# Recognizing a phage gp6-like head-tail connector protein with an antibody Fv

The site on this phage gp6-like head-tail connector protein poses a problem of mixed chemistry. Its helices and loops place charged side chains among aliphatic and aromatic ones, so a binder has to cover nonpolar surface while compensating any polar groups it removes from water.

Target sequence: MTDEEKKEYRDKLVEDCMKYNHIDYDDDKDIAETMVEAIASEELMELIPNFDPYNLTARQRLLVYSFVKELYDHREKYQNGTQQLTNAVSTMLLNEKYGGSSE

Starting Fv: VH: EVQLVQSGAEVKKPGESLKISCKGSGYDFENSWTGWVRQMPGKGLEWMGLIITEISATEYSPSFQGQVTISADKSITTAYLQWSSLKASDTAMYYCARGQLLSPKPELSWGQGTLVTVSS VL: DIVMTQTPLSSPVTLGQPASISCRSSQSLQEFFKHTSLSWLQQRPGQPPRLLIYEVSNRASGVPDRFSGSGAGTDFTLKISRVEAEDVGVYYCMQESEIPITFGGGTKVEIK

Numbering is sequential along each chain. Binder residues carry a VH or VL label, and all others belong to the target. Every structure and binding effect described here is computed rather than measured. Each trial is made from, and compared with, the best design so far.

## Trial 1: VL F33R + VL I99E

The pair VL F33R + VL I99E is disfavored by the calculation. It puts charges in place of hydrophobic side chains in CDR-L1 and CDR-L3. Neither this variant nor the start can be placed reliably on the target, so contacts offer no explanation. The starting design stands.

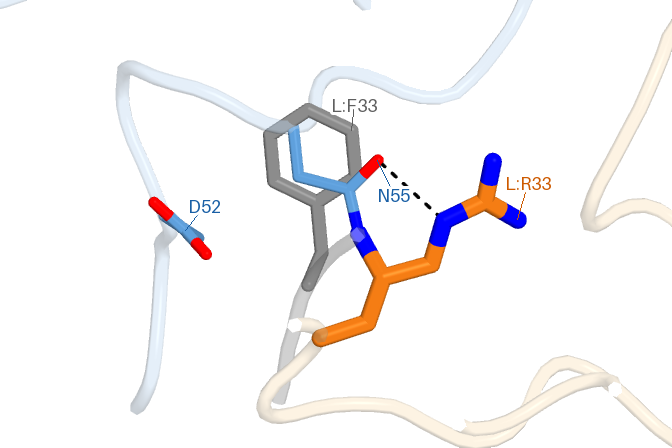
VL F33R near target D52 and N55, with the old binder overlaid on the new pose, the old side chain gray, the new one orange and target residues blue. Dashes in these pictures mark polar contacts in a single prediction; the text goes by what most predictions agree on, which may be fewer bonds.

## Trial 2: VH Q100D + VL F33D

VH Q100D + VL F33D gives a better predicted binder, and both swaps carry forward. The Fv now adopts a credible pose. In CDR-H3, VH D100 makes a backbone hydrogen bond with target R59, while VL D33 rests against Y9 and forms a salt bridge with R61. Added negative charge plausibly suits these arginines, although this trial cannot divide the credit between the swaps.

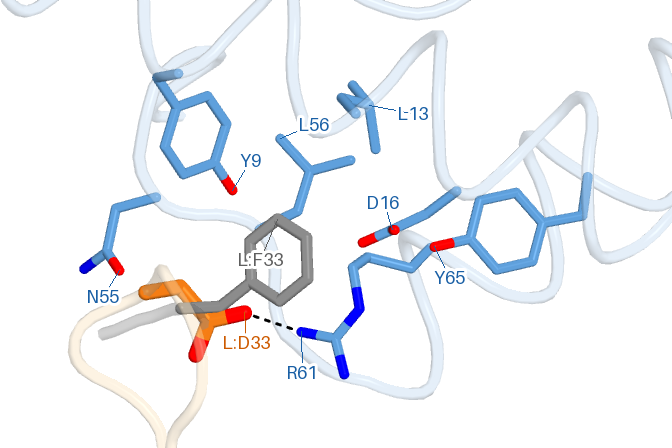
VL F33D with target residues including Y9, L13 and R61.

## Trial 3: VH E107S

With VH E107S in CDR-H3, the Fv is expected to be a weaker binder. The glutamate residue makes a backbone hydrogen bond with R59, whereas serine finds no lasting partner. The pose shifts: VH L102 loses its backbone bond with Q60, VL D33 leaves Y9, and VL E98 approaches the like-charged D16. Glutamate may help orient the loop near the arginine, and it stays.

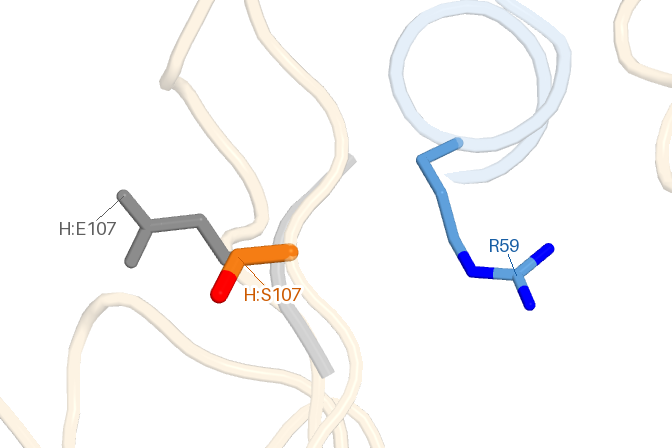
VH E107S beside target R59.

## Trial 4: VH E107L + VH L108F

The calculation disfavors VH E107L + VH L108F, and neither swap is kept. The backbone bond from VH E107 to R59 disappears, as does the glancing contact of VH L108, and neither replacement engages the target steadily. In the altered pose, VH T58 and VH S103 gain backbone bonds with Y20 and R59 respectively, while VH L102 loses its bond with Q60. The result fits a role for the glutamate, though the phenylalanine may share the cost.

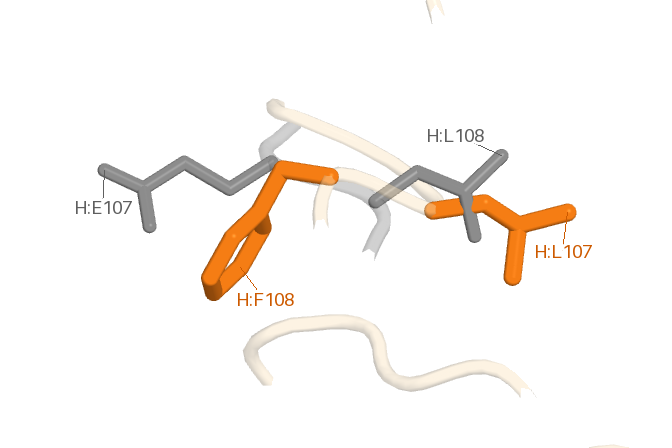
VH E107L + VH L108F, with the old binder overlaid on the new pose and no target residue near enough to draw.

## Trial 5: VL D33S

VL D33S leaves predicted binding about the same. Serine gives up the packing on Y9 and the salt bridge with R61, but forms hydrogen bonds with N55 and the backbone of L56. One set of interactions appears to offset the other, so the salt bridge seems replaceable. The best design so far keeps aspartate.

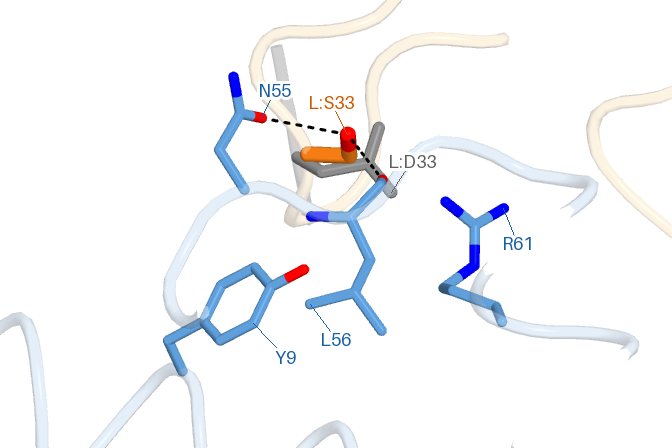
VL D33S among target Y9, N55, L56 and R61.

## Trial 6: VH P104N

The calculation is indifferent to VH P104N, which is not adopted. This CDR-H3 proline only grazes T57. Asparagine forms a hydrogen bond with Q60, but VH L102 loses its backbone bond with that same residue. Q60 in effect changes partners, which may explain the even outcome.

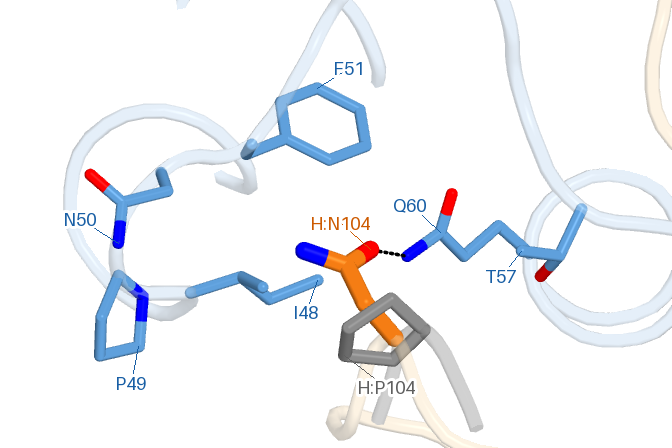
VH P104N with target residues including I48, T57 and Q60.

## Trial 7: VH E54I

VH E54I, in CDR-H2, is favored by the calculation and joins the best design so far. Glutamate scarcely reaches M92, whereas isoleucine packs against L93 and E96. A branched hydrocarbon can cover both a leucine and the nonpolar stem of a glutamate. Removing a negative charge near target E96 may also help.

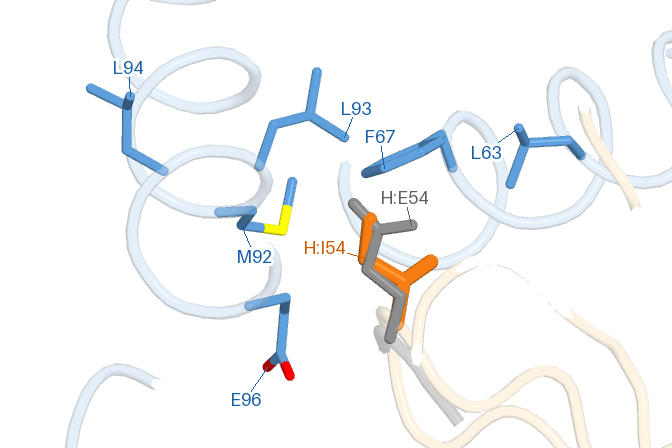
VH E54I with target residues including M92, L93 and E96.

## Trial 8: VH L102I + VL E96I

A far poorer predicted binder results from VH L102I + VL E96I, and both swaps are dropped. Beforehand, VH L102 lies against L47 and I48 and makes a backbone bond with Q60, while VL E96 in CDR-L3 packs against R59 and forms a salt bridge with it. Afterward, no dependable pose emerges. Removing the arginine's charge partner is a plausible cause, but branching closer to the CDR-H3 backbone could also matter.

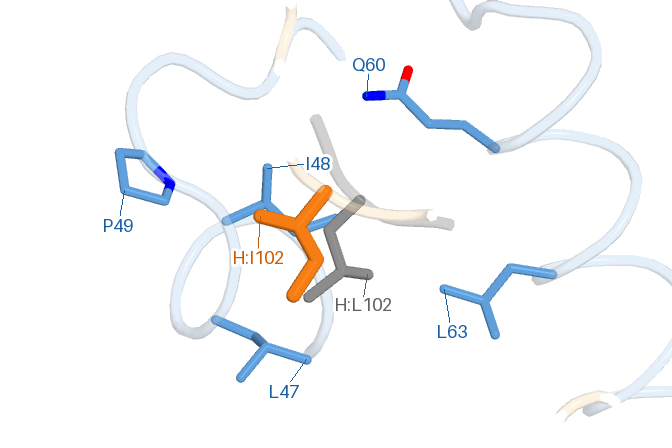
VH L102I with target residues including L47, I48 and Q60.

## Trial 9: VH L102Y

VH L102Y is expected to bind about as well as the best design so far. Tyrosine preserves the packing on I48 and the backbone bond with Q60, though it loses L47. The position thus seems to tolerate a larger aromatic side chain without profiting from it. Leucine remains.

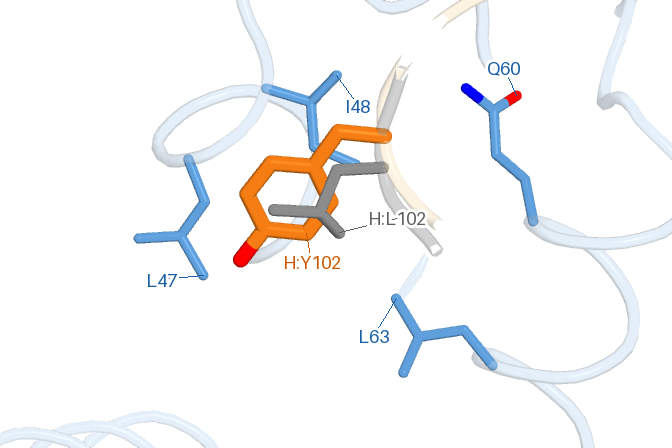
VH L102Y near target L47, I48, Q60 and L63.

## Trial 10: VH I55Q

VH I55Q makes a poorer predicted binder, so isoleucine stays in CDR-H2. Glutamine still meets S66 and F67 and also reaches E70. Some packing appears elsewhere, but VH L102 and VH E107 lose their backbone bonds with Q60 and R59, and VL D33 loses its salt bridge. An amide may be costly to bury beside F67, and accommodating it may disturb the other loops.

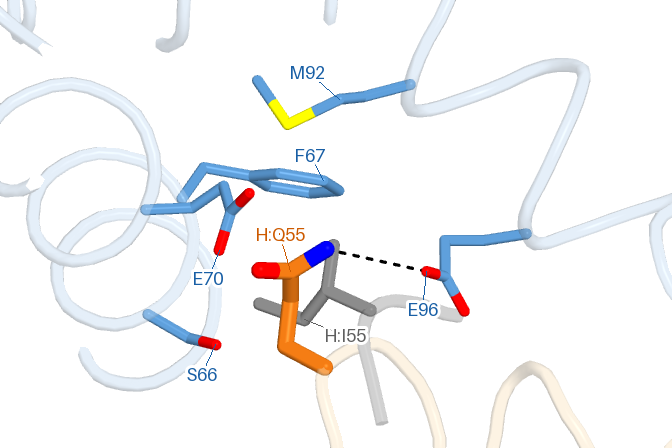
VH I55Q with target residues including S66, F67 and E70.

## Trial 11: VL S97W

The CDR-L3 swap VL S97W is disfavored by the calculation and set aside. Tryptophan retains serine's backbone bond with R61 and adds packing against it. However, R61 loses its salt bridge with VL D33, and N55 its backbone bond with VL K34. The bulky indole may gain its contact at the expense of neighboring CDR-L1.

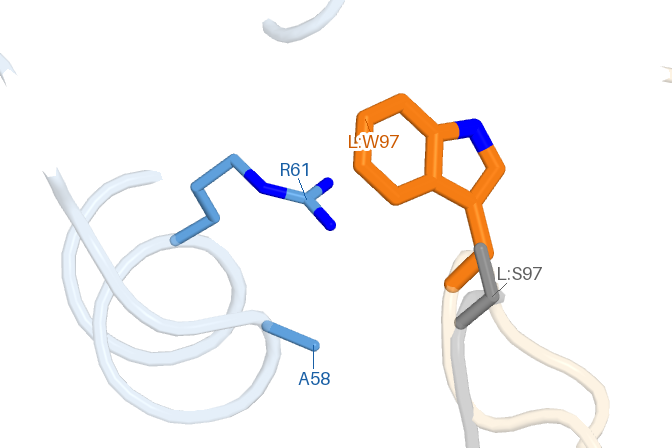
VL S97W beside target A58 and R61.

## Trial 12: VH S103F

Weaker binding is expected from VH S103F in CDR-H3. Serine only brushes T57 and Q60, while phenylalanine packs against I48. That pairing looks chemically reasonable, and the contacts do not explain the decline. Serine is retained.

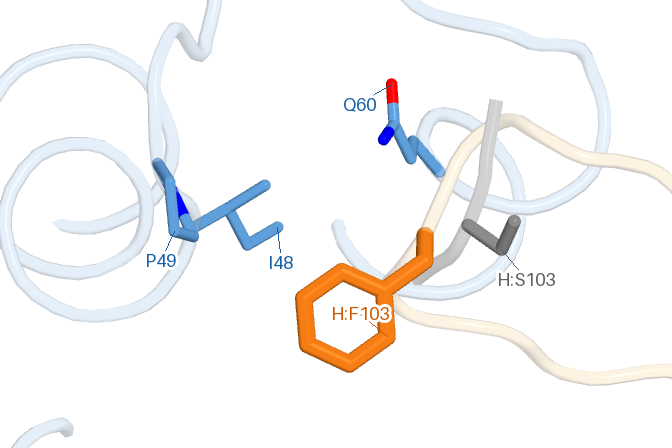
VH S103F near target I48, P49 and Q60.

## Trial 13: VH P106S

VH P106S is neither favored nor disfavored by the calculation. Both residues make a backbone hydrogen bond from CDR-H3 to R59, so that bond apparently does not require the proline ring. VL S97 loses its backbone bond with R61 at no evident cost. The swap is not carried forward.

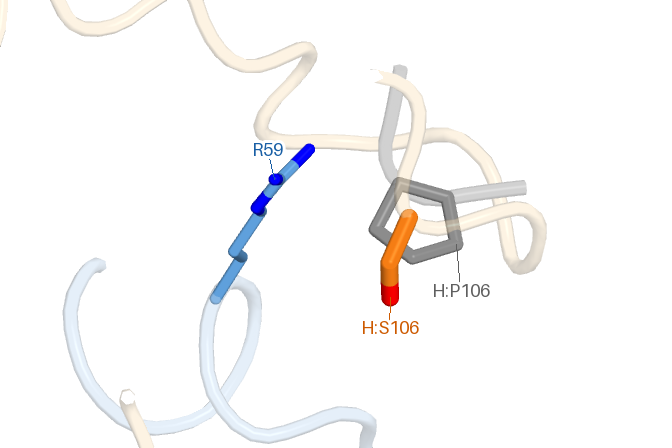
VH P106S beside target R59.

## Trial 14: VL E31Q

Predicted binding is essentially unchanged by VL E31Q in CDR-L1. Glutamate has no persistent target contact in this design, while glutamine settles against R61. The new packing may be too modest to matter, or may be offset by the loss of negative charge near an arginine. Glutamate stays.

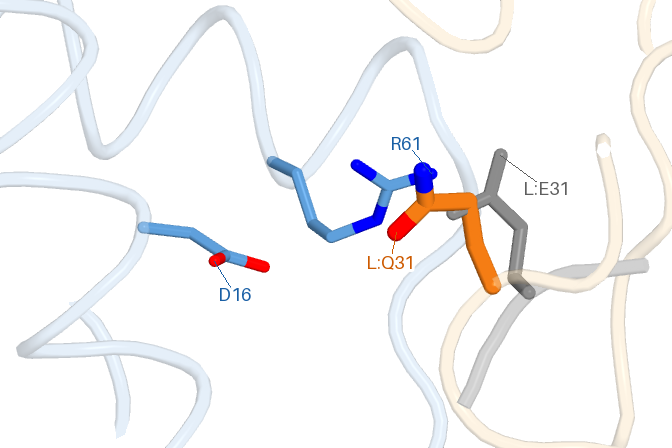
VL E31Q near target D16 and R61.

## Trial 15: VL D33F

VL D33F, which restores the starting residue, is expected to give a stronger binder and is kept. Aspartate at this stage offers only its salt bridge with R61. Phenylalanine instead packs against Y9, K12, L13 and R61, whose ring and hydrocarbon segments can form a nonpolar patch despite the nearby charges. VL K34 loses its hold on N55, but VH W33 gains packing on R59, and VH I52 and VH I55 on L63. Covering this patch appears to be worth more than the polar bonds of aspartate or serine.

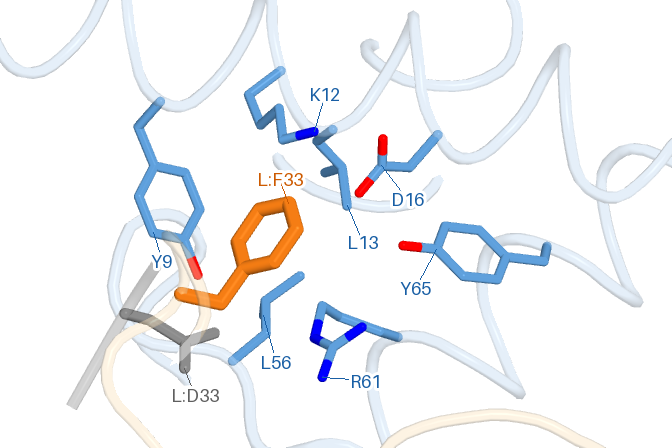
VL D33F with target residues including Y9, K12, L13 and R61.

## Trial 16: VH G99W

The calculation disfavors VH G99W in CDR-H3, and glycine remains. Glycine makes only marginal contact with R59, whereas tryptophan packs against it. Although VH W33 gains contact with L62, VH L50 loses it, and VH I52 and VH I55 part from L63. The added bulk probably eases CDR-H2 away from these leucines.

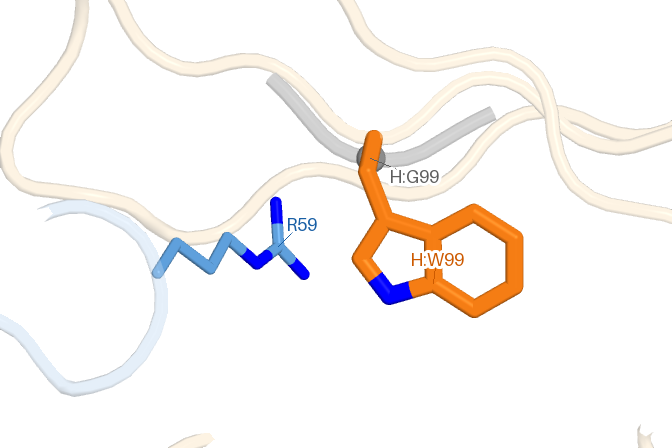
VH G99W beside target R59.

## Trial 17: VL F33W

VL F33W yields a comparable predicted binder. Tryptophan covers Y9, K12, L13 and R61 just as phenylalanine does, which suggests that the patch accepts either aromatic side chain and gains nothing from the larger one. Phenylalanine is kept.

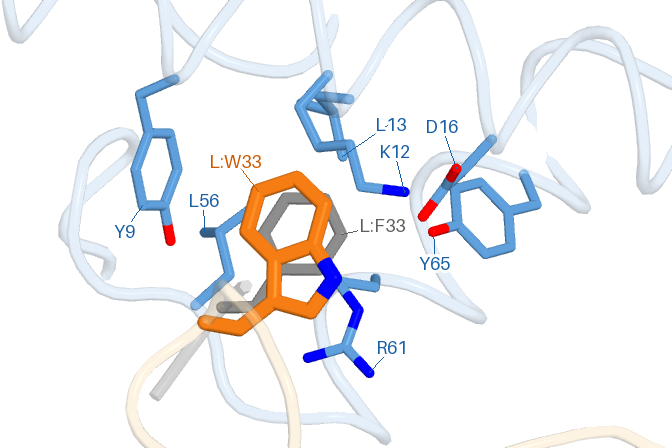
VL F33W with target residues including Y9, K12, L13 and R61.

## The final design: VH E54I + VH Q100D

The best design overall comes from trial 15. It is a far better predicted binder than the start, although confidence in its modelled interface is only moderate. Because VL F33 is restored, it differs from the start only by VH E54I + VH Q100D. That reversal hints that VH Q100D drives the gain in trial 2, but the swap is never tested alone.

Final Fv: VH: EVQLVQSGAEVKKPGESLKISCKGSGYDFENSWTGWVRQMPGKGLEWMGLIITIISATEYSPSFQGQVTISADKSITTAYLQWSSLKASDTAMYYCARGDLLSPKPELSWGQGTLVTVSS VL: DIVMTQTPLSSPVTLGQPASISCRSSQSLQEFFKHTSLSWLQQRPGQPPRLLIYEVSNRASGVPDRFSGSGAGTDFTLKISRVEAEDVGVYYCMQESEIPITFGGGTKVEIK

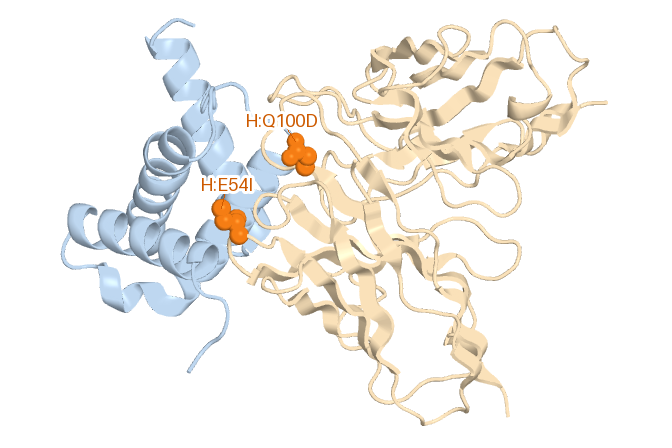
The whole final complex, with the target pale blue, the binder pale orange and the side chains changed by VH E54I + VH Q100D as orange spheres.

## What this target wants from a binder

The predictions favor acidic residues and backbone hydrogen bonds around target R59. VL E96 supplies a salt bridge, and VH D100, VH P106 and VH E107 make the backbone bonds. Nearby, VH L101 bonds with Q60, and VH L102 covers I48, where tyrosine also serves.

They also favor nonpolar side chains in the flanking loops. In CDR-H2, the aliphatic VH I54 meets L93, and VH I55 meets L63, F67 and M92, with VH L50 and VH I52 on L62. In CDR-L1, VL position 33 prefers phenylalanine or tryptophan against Y9, K12, L13 and R61. The model also has salt bridges from VH E59 to K69 and from VH K74 to target E96, though no trial probes them.

The calculations argue against replacing VH E107, making VH I55 polar, combining VH L102I + VL E96I, or placing large aromatic residues at VH G99, VH S103 or VL S97. A new contact is often not enough to improve predicted binding, and it has to be weighed against what the neighboring loops give up.